Engineer: The target is a four helix bundle protein from Bacteroidota.

Target sequence: MRDYKKLEVWNMAVDLSVEVYQATSVFPKSELYGITSQIQRAVISIPSNISEGVGRETEKQFSQYLHFAYGFACELETQLIIANRLEHLSDDSFNSITEKLIHLQKKIFNLNKLLNKQS

Starting minibinder: MKLTREEAKAYLRMNFRDDPPGLTPGQRRFFSDVVRRLDSMSDAQLEDLFELVKSASARIVEADERGDQAAVDRAHAELEAAYDEILRTGGRSQ

Here is the predicted structure of the unmutated complex.
Amino acid sequence: MRDYKKLEVWNMAVDLSVEVYQATSVFPKSELYGITSQIQRAVISIPSNISEGVGRETEKQFSQYLHFAYGFACELETQLIIANRLEHLSDDSFNSITEKLIHLQKKIFNLNKLLNKQS
Amino acid sequence: MKLTREEAKAYLRMNFRDDPPGLTPGQRRFFSDVVRRLDSMSDAQLEDLFELVKSASARIVEADERGDQAAVDRAHAELEAAYDEILRTGGRSQ
């Protein structure tokens, strides 16, 4: 049984979540119930799905939850692009966060690929 | 507007979610109907709706933060009326 707290992808996703919550905290209040809440929900869903997948009984089930986590990472990327074009997210913050997010996406994809080859 | 058509629709879907607990049944139905229509709206209508949502959301958040439910409901009614105008005029009005 895996300890999800030792997984690189889970730790990366948690760190990214903290950074994204900090970056969205300065968004205009008009976005509170819109893009701010949706970005925050999407980013926290990444580590949540990774940890839930680790708790499942089979590697196929784990792979399914990694697929969900990857989907939320892609959703987040779209939302960050929109936030940057709306000028809520500075170019520097956007570039820093998206570099980490893309790296996380690749790590999730590669872990999932490895699991499918070992089945 | 600097967003592509698909980015604008994604933004609007985030603003018209029908699952928040504070919506009346009528407001929830209105939000669902807006989301269903997004794919058929012209670029001009999407642009007008985008600007409308920004101002309406600001009023709703401000009223909600001070606990003024009557002001929240008025802001929703104004949003609905302005939305109907966008549909009637085809956007880019006024």

Analyst: All structures and binding effects here are predictions from computer-modelled interfaces, not measurements.

Engineer: What happens to predicted affinity when the binder takes valine 61 to lysine and alanine 71 to glutamate?

Analyst: It falls sharply. In helix 3, Val61 rests against the target's Lys29, Leu32 and Tyr33, while Ala71 in helix 4 has no stable contact. The variant cannot be placed reliably. A positive charge probably suits that largely nonpolar spot beside Lys29 poorly, though the substitutions cannot be judged separately.

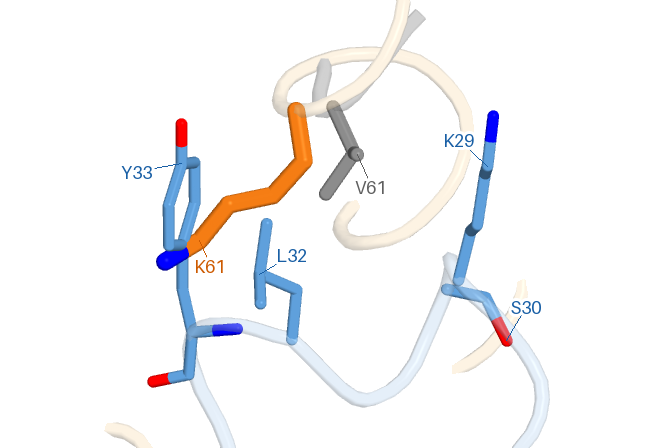
Binder valine 61 to lysine, overlaid on the earlier pose, with the old side chain gray, the new one orange, and target Lys29, Ser30, Leu32 and Tyr33 blue. Throughout, dashed lines are the polar contacts of just the one model drawn; the text counts only contacts that most of the models share.

Engineer: Do glutamate 7 to glutamine and aspartate 64 to tyrosine make the binder less effective?

Analyst: No, it is predicted to be about equally effective, so the starting design remains the current lead. In helix 1, Gln7 still lies against target Ile82 and Arg85, with a hydrogen bond replacing the salt bridge to Arg85. In helix 3, Tyr64 touches target Tyr33 without aspartate's hydrogen bond, but binder Glu65 gains one to Tyr33, perhaps compensating.

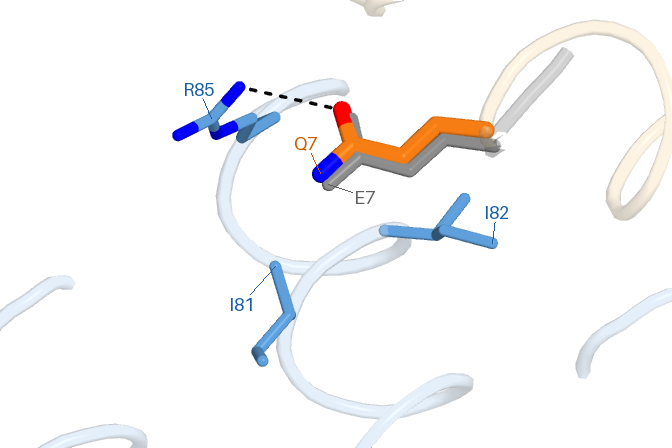
Binder glutamate 7 to glutamine, with target Ile81, Ile82 and Arg85.

Engineer: A colleague asks whether glutamate 7 to phenylalanine with tyrosine 11 to asparagine binds more poorly or more strongly. Which is it?

Analyst: Far more poorly, by prediction, with no dependable binding arrangement. Tyr11 in helix 1 hydrogen-bonds to target Glu31 and nestles against Ile35, Ile82 and Leu86. Small, polar asparagine is unlikely to cover that hydrophobic patch, and Phe7 cannot form a salt bridge with target Arg85.

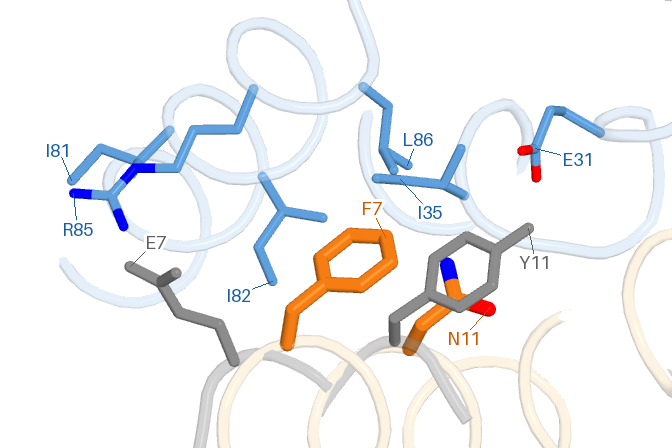
Binder tyrosine 11 to asparagine and glutamate 7 to phenylalanine, overlaid on the earlier pose, with target Glu31, Ile82, Arg85 and Leu86.

Engineer: What do arginine 17 to serine and proline 20 to valine do to the strength of the complex?

Analyst: They strengthen it greatly in the model, and this variant becomes the current lead. Both sit in a binder loop. Ser17 keeps the hydrogen bond to target Gln38 while removing a positive charge near target Arg41. Val20 reaches target Tyr33, where proline had no steady contact. Binder Pro21 also meets Tyr33, and binder Asp19 now bonds to Gln38 and forms a salt bridge with Arg41. Relieved repulsion and added packing may both contribute.

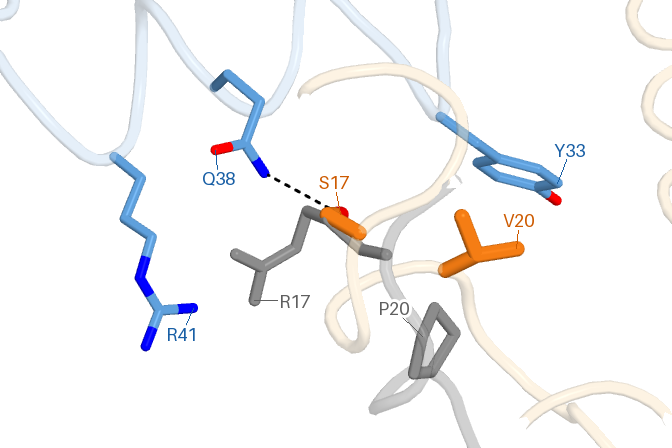
Binder arginine 17 to serine and proline 20 to valine, with target Tyr33, Gln38 and Arg41.

Engineer: What happens to affinity with valine 20 to leucine and aspartate 64 to serine?

Analyst: Predicted affinity drops steeply. Leu20 only grazes target Tyr33 and Ser37, and Ser64 keeps the hydrogen bond to Tyr33 but loses the packing. Binder Pro21 leaves Tyr33 too, while Ser17 and Asp19 lose their bonds to target Gln38, suggesting a displaced loop.

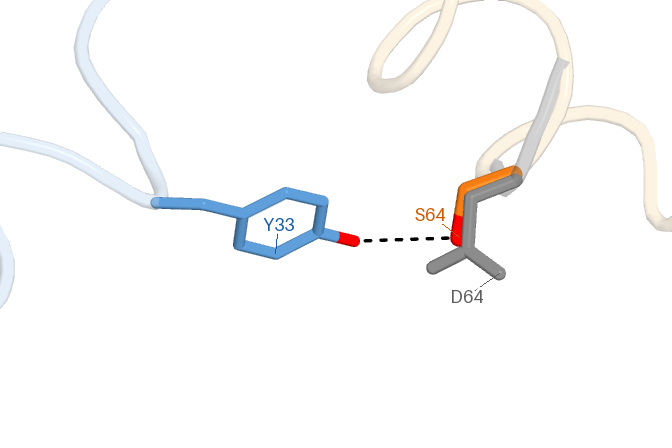
Binder aspartate 64 to serine, with target Tyr33.

Engineer: Do tyrosine 11 to tryptophan and asparagine 15 to aspartate render the binder less effective?

Analyst: Yes, much less effective in the prediction, which finds no trustworthy placement. In the current lead, Tyr11 bonds to target Glu31, and Asn15, a turn along helix 1, brushes target Glu31 and Gly34. Aspartate could repel Glu31, although this pair alone cannot distinguish that from an effect of the larger ring.

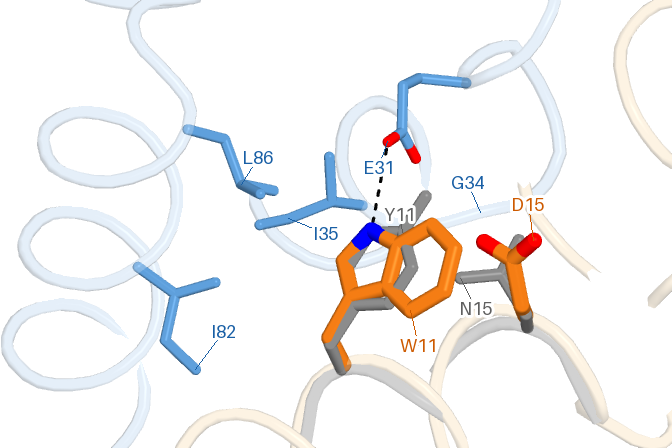
Binder tyrosine 11 to tryptophan and asparagine 15 to aspartate, with target Glu31, Gly34, Ile82 and Leu86.

Engineer: My colleague wonders how serine 17 to glutamate with valine 61 to phenylalanine compares with the current lead. Your opinion?

Analyst: It is expected to bind far more poorly. Glu17 touches target Gln38 without serine's hydrogen bond, and binder Asp19 loses its links to target Gln38 and Arg41. Phe61 contacts target Lys29 and Ser30 but gives up valine's hold on Leu32 and Tyr33. The extra acid may disturb the loop, and the ring may be too bulky.

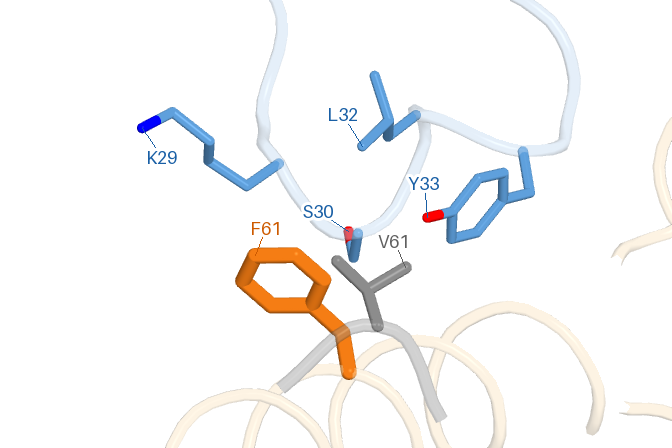
Binder valine 61 to phenylalanine, with target Lys29, Ser30, Leu32 and Tyr33.

Engineer: What do methionine 14 to tryptophan and isoleucine 60 to methionine do to the complex?

Analyst: They weaken the modelled complex greatly. In helix 1, Trp14 retains methionine's contacts with target Ile35, Gln38 and Gln79 and adds Ile82, which binder Tyr11 loses. In helix 3, Met60 gives up isoleucine's packing against target Tyr33, and binder Val20 and Asp64 lose theirs. A larger side chain's local gain can come with losses elsewhere.

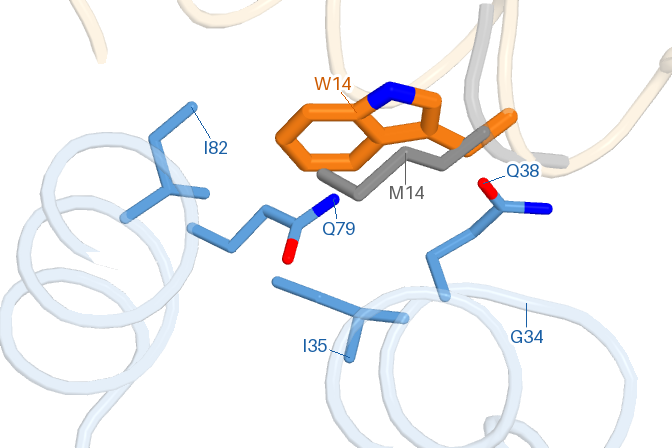
Binder methionine 14 to tryptophan, with target Ile35, Gln38, Gln79 and Ile82.

Engineer: How does affinity respond to valine 20 to lysine with aspartate 64 to serine?

Analyst: Computed affinity falls a long way. Lys20 exchanges packing against target Tyr33 for a hydrogen bond to its backbone, and Ser64 scarcely reaches that residue. The binder loop again loses its bonds to target Gln38 and the Pro21 contact. Both Ser64 variants fare badly, but both also replace Val20, so the cause stays open.

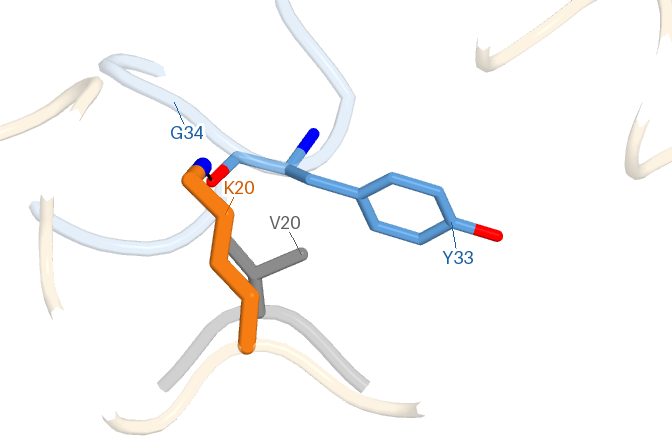
Binder valine 20 to lysine, with target Tyr33 and Gly34.

Engineer: Is the binder less effective with alanine 58 to valine and aspartate 64 to glutamate?

Analyst: Yes, it is predicted to be far less effective. In helix 3, Val58 settles against target Ser30, which alanine only skims, and binder Ser57 joins it. Glu64 preserves both the hydrogen bond and the packing with target Tyr33, though binder Ile60 loses that residue. These contacts do not explain so large a drop.

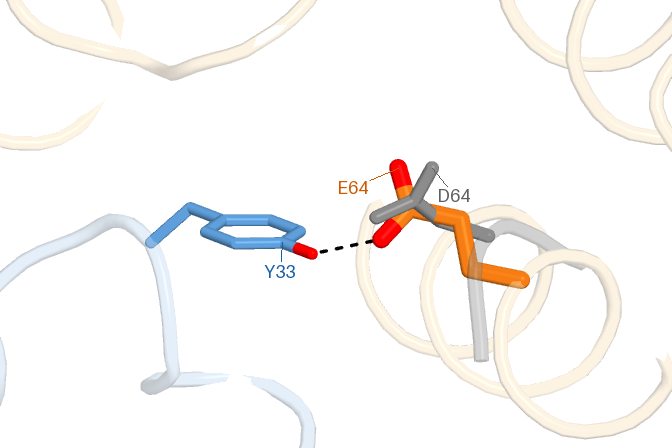
Binder aspartate 64 to glutamate, with target Tyr33.

Engineer: What should I tell my colleague about binding with valine 20 to proline and aspartate 64 to leucine?

Analyst: That it is predicted to be poorer. Both new residues still lie against target Tyr33, but leucine cannot supply aspartate's hydrogen bond. In the binder loop, Asp18 gains bonds to target Ser37 and Gln38, while Ser17 and Asp19 lose theirs to Gln38 and the salt bridge to target Arg41 disappears. The gains apparently fall short of the losses.

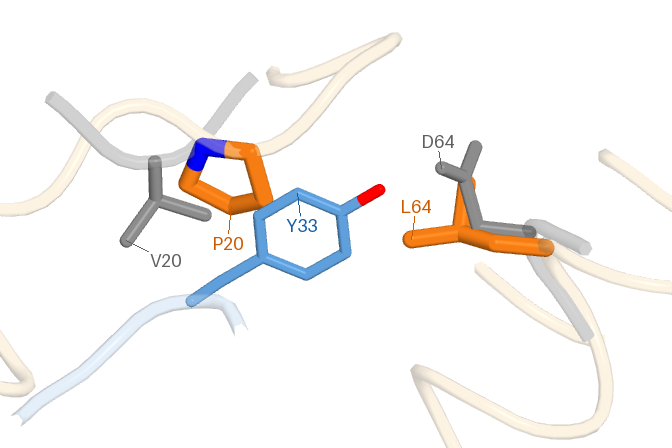
Binder aspartate 64 to leucine and valine 20 to proline, with target Tyr33.

Engineer: What do tyrosine 11 to phenylalanine and lysine 54 to arginine do to the complex's strength?

Analyst: They weaken it in the model. Phe11 keeps target Ile82 and Leu86 but loses both the hydrogen bond and the packing with Glu31. Position 54 in helix 3 merely trades a glancing contact with target Ser30 for one with His88. The missing hydroxyl is a plausible cause, though it is not isolated.

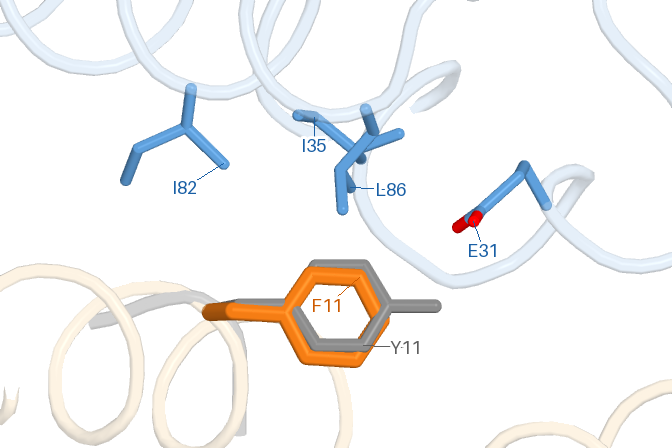
Binder tyrosine 11 to phenylalanine, with target Glu31, Ile35, Ile82 and Leu86.

Engineer: What happens to affinity when tyrosine 11 to phenylalanine comes with valine 61 to alanine?

Analyst: Predicted affinity falls heavily, and no convincing complex emerges. Phenylalanine again lacks a donor for target Glu31, while alanine offers less surface than valine to target Lys29, Leu32 and Tyr33. The steeper fall than with the previous variant suggests that Val61's packing matters.

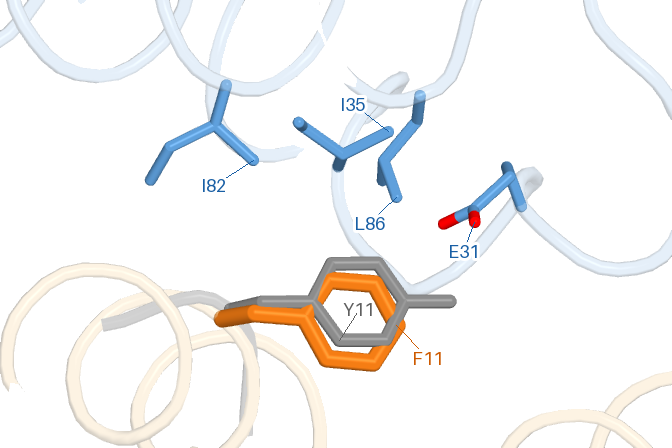
Binder tyrosine 11 to phenylalanine, beside target Glu31, Ile35, Ile82 and Leu86.

Engineer: Do tyrosine 11 to tryptophan and asparagine 15 to histidine make the binder less effective?

Analyst: No, it is predicted to be more effective, and becomes the current lead. Like tyrosine, Trp11 hydrogen-bonds to target Glu31 and covers Ile82 and Leu86. His15 turns asparagine's faint contacts into packing against target Glu31 and Gly34, plus a hydrogen bond to Glu31. Binder Asp19 gains target Ser37, although binder Val20 and Ile60 leave target Tyr33. The earlier Trp11 variant differs only in having Asp15, so histidine is clearly preferred there, probably because it bonds to a glutamate that aspartate would repel.

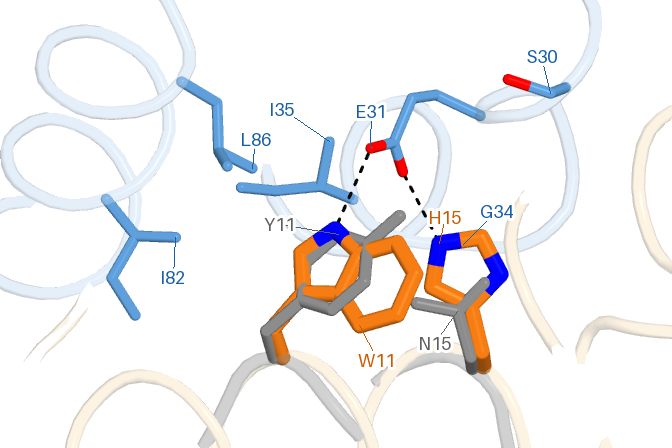
Binder tyrosine 11 to tryptophan and asparagine 15 to histidine, with target Glu31, Gly34, Ile82 and Leu86.

Engineer: My colleague asks about methionine 14 to arginine with serine 57 to lysine. Is binding poorer, comparable or stronger?

Analyst: Far poorer, as computed, with no reliable fit. Met14 lies among target Ile35, Gln38 and Gln79, and Ser57 in helix 3 sits against target Ser30. Long, charged side chains may be hard to accommodate at either uncharged site.

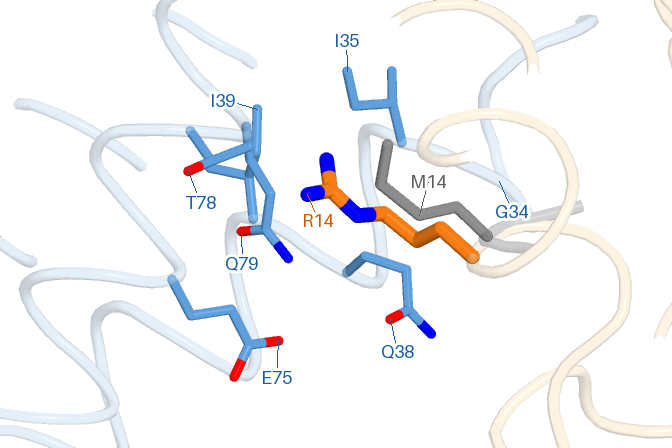
Binder methionine 14 to arginine, overlaid on the earlier pose, with target Ile35, Gln38, Glu75 and Gln79.

Engineer: What do methionine 14 to histidine and proline 21 to phenylalanine do to the complex?

Analyst: They are predicted to weaken it severely, leaving the binder's position uncertain. Histidine may not reproduce methionine's flexible, nonpolar fit against target Ile35, Gln38 and Gln79. Replacing Pro21, which leans on target Tyr33, could also reshape the loop.

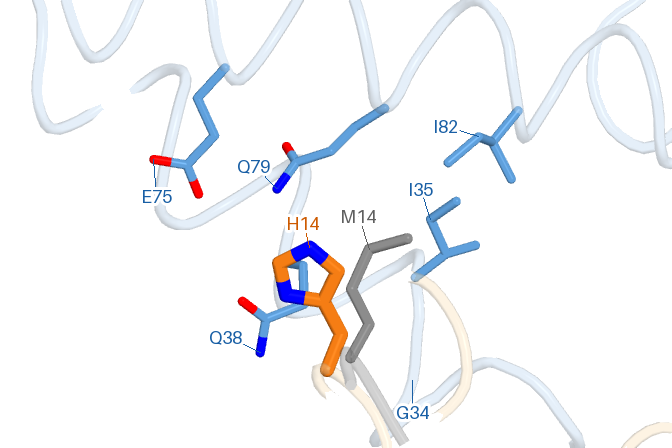
Binder methionine 14 to histidine, with target Ile35, Gln38, Gln79 and Ile82.

Engineer: Which design comes out best overall?

Analyst: The one carrying arginine 17 to serine, proline 20 to valine, tyrosine 11 to tryptophan and asparagine 15 to histidine. Its interface is confidently modelled, and its predicted binding is far better than the starting design's.

Final sequence: MKLTREEAKAWLRMHFSDDVPGLTPGQRRFFSDVVRRLDSMSDAQLEDLFELVKSASARIVEADERGDQAAVDRAHAELEAAYDEILRTGGRSQ

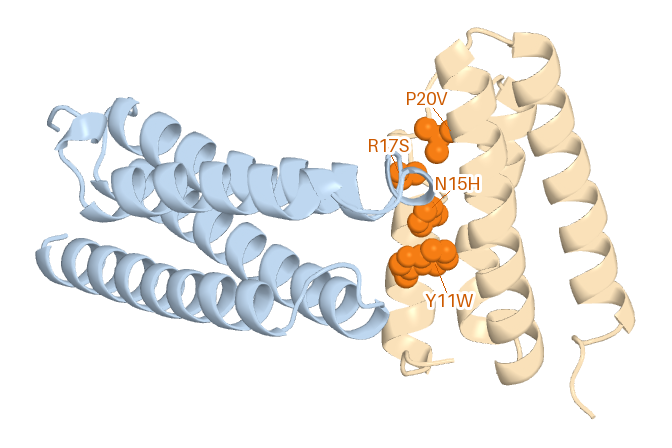
The whole final complex, with the target pale blue, the binder pale orange and side chains that differ from the start as orange spheres.

Engineer: What does this target want from a binder?

Analyst: The predictions favor nonpolar cover for target Ile35, Ile82 and Leu86, supplied by binder Leu3, Trp11, Met14 and Phe50. They favor an aromatic hydrogen-bond donor at 11 and histidine at 15, both engaging target Glu31. Around target Tyr33, they favor binder Pro21, a compact valine at 61 and a hydrogen-bonding aspartate at 64. Binder Lys2, Glu7, Asp19 and Glu65 pair with target Glu87, Arg85, Arg41 and Lys29 respectively, though glutamine appears tolerable at 7.

They disfavor like charges near target Arg41, Glu31 or Lys29, losing the ring or donor at 11, bulky or polar replacements for Met14, resizing Val61, and loop changes that detach Asp19. Because the substitutions come in pairs, most of these single-position preferences remain inferences.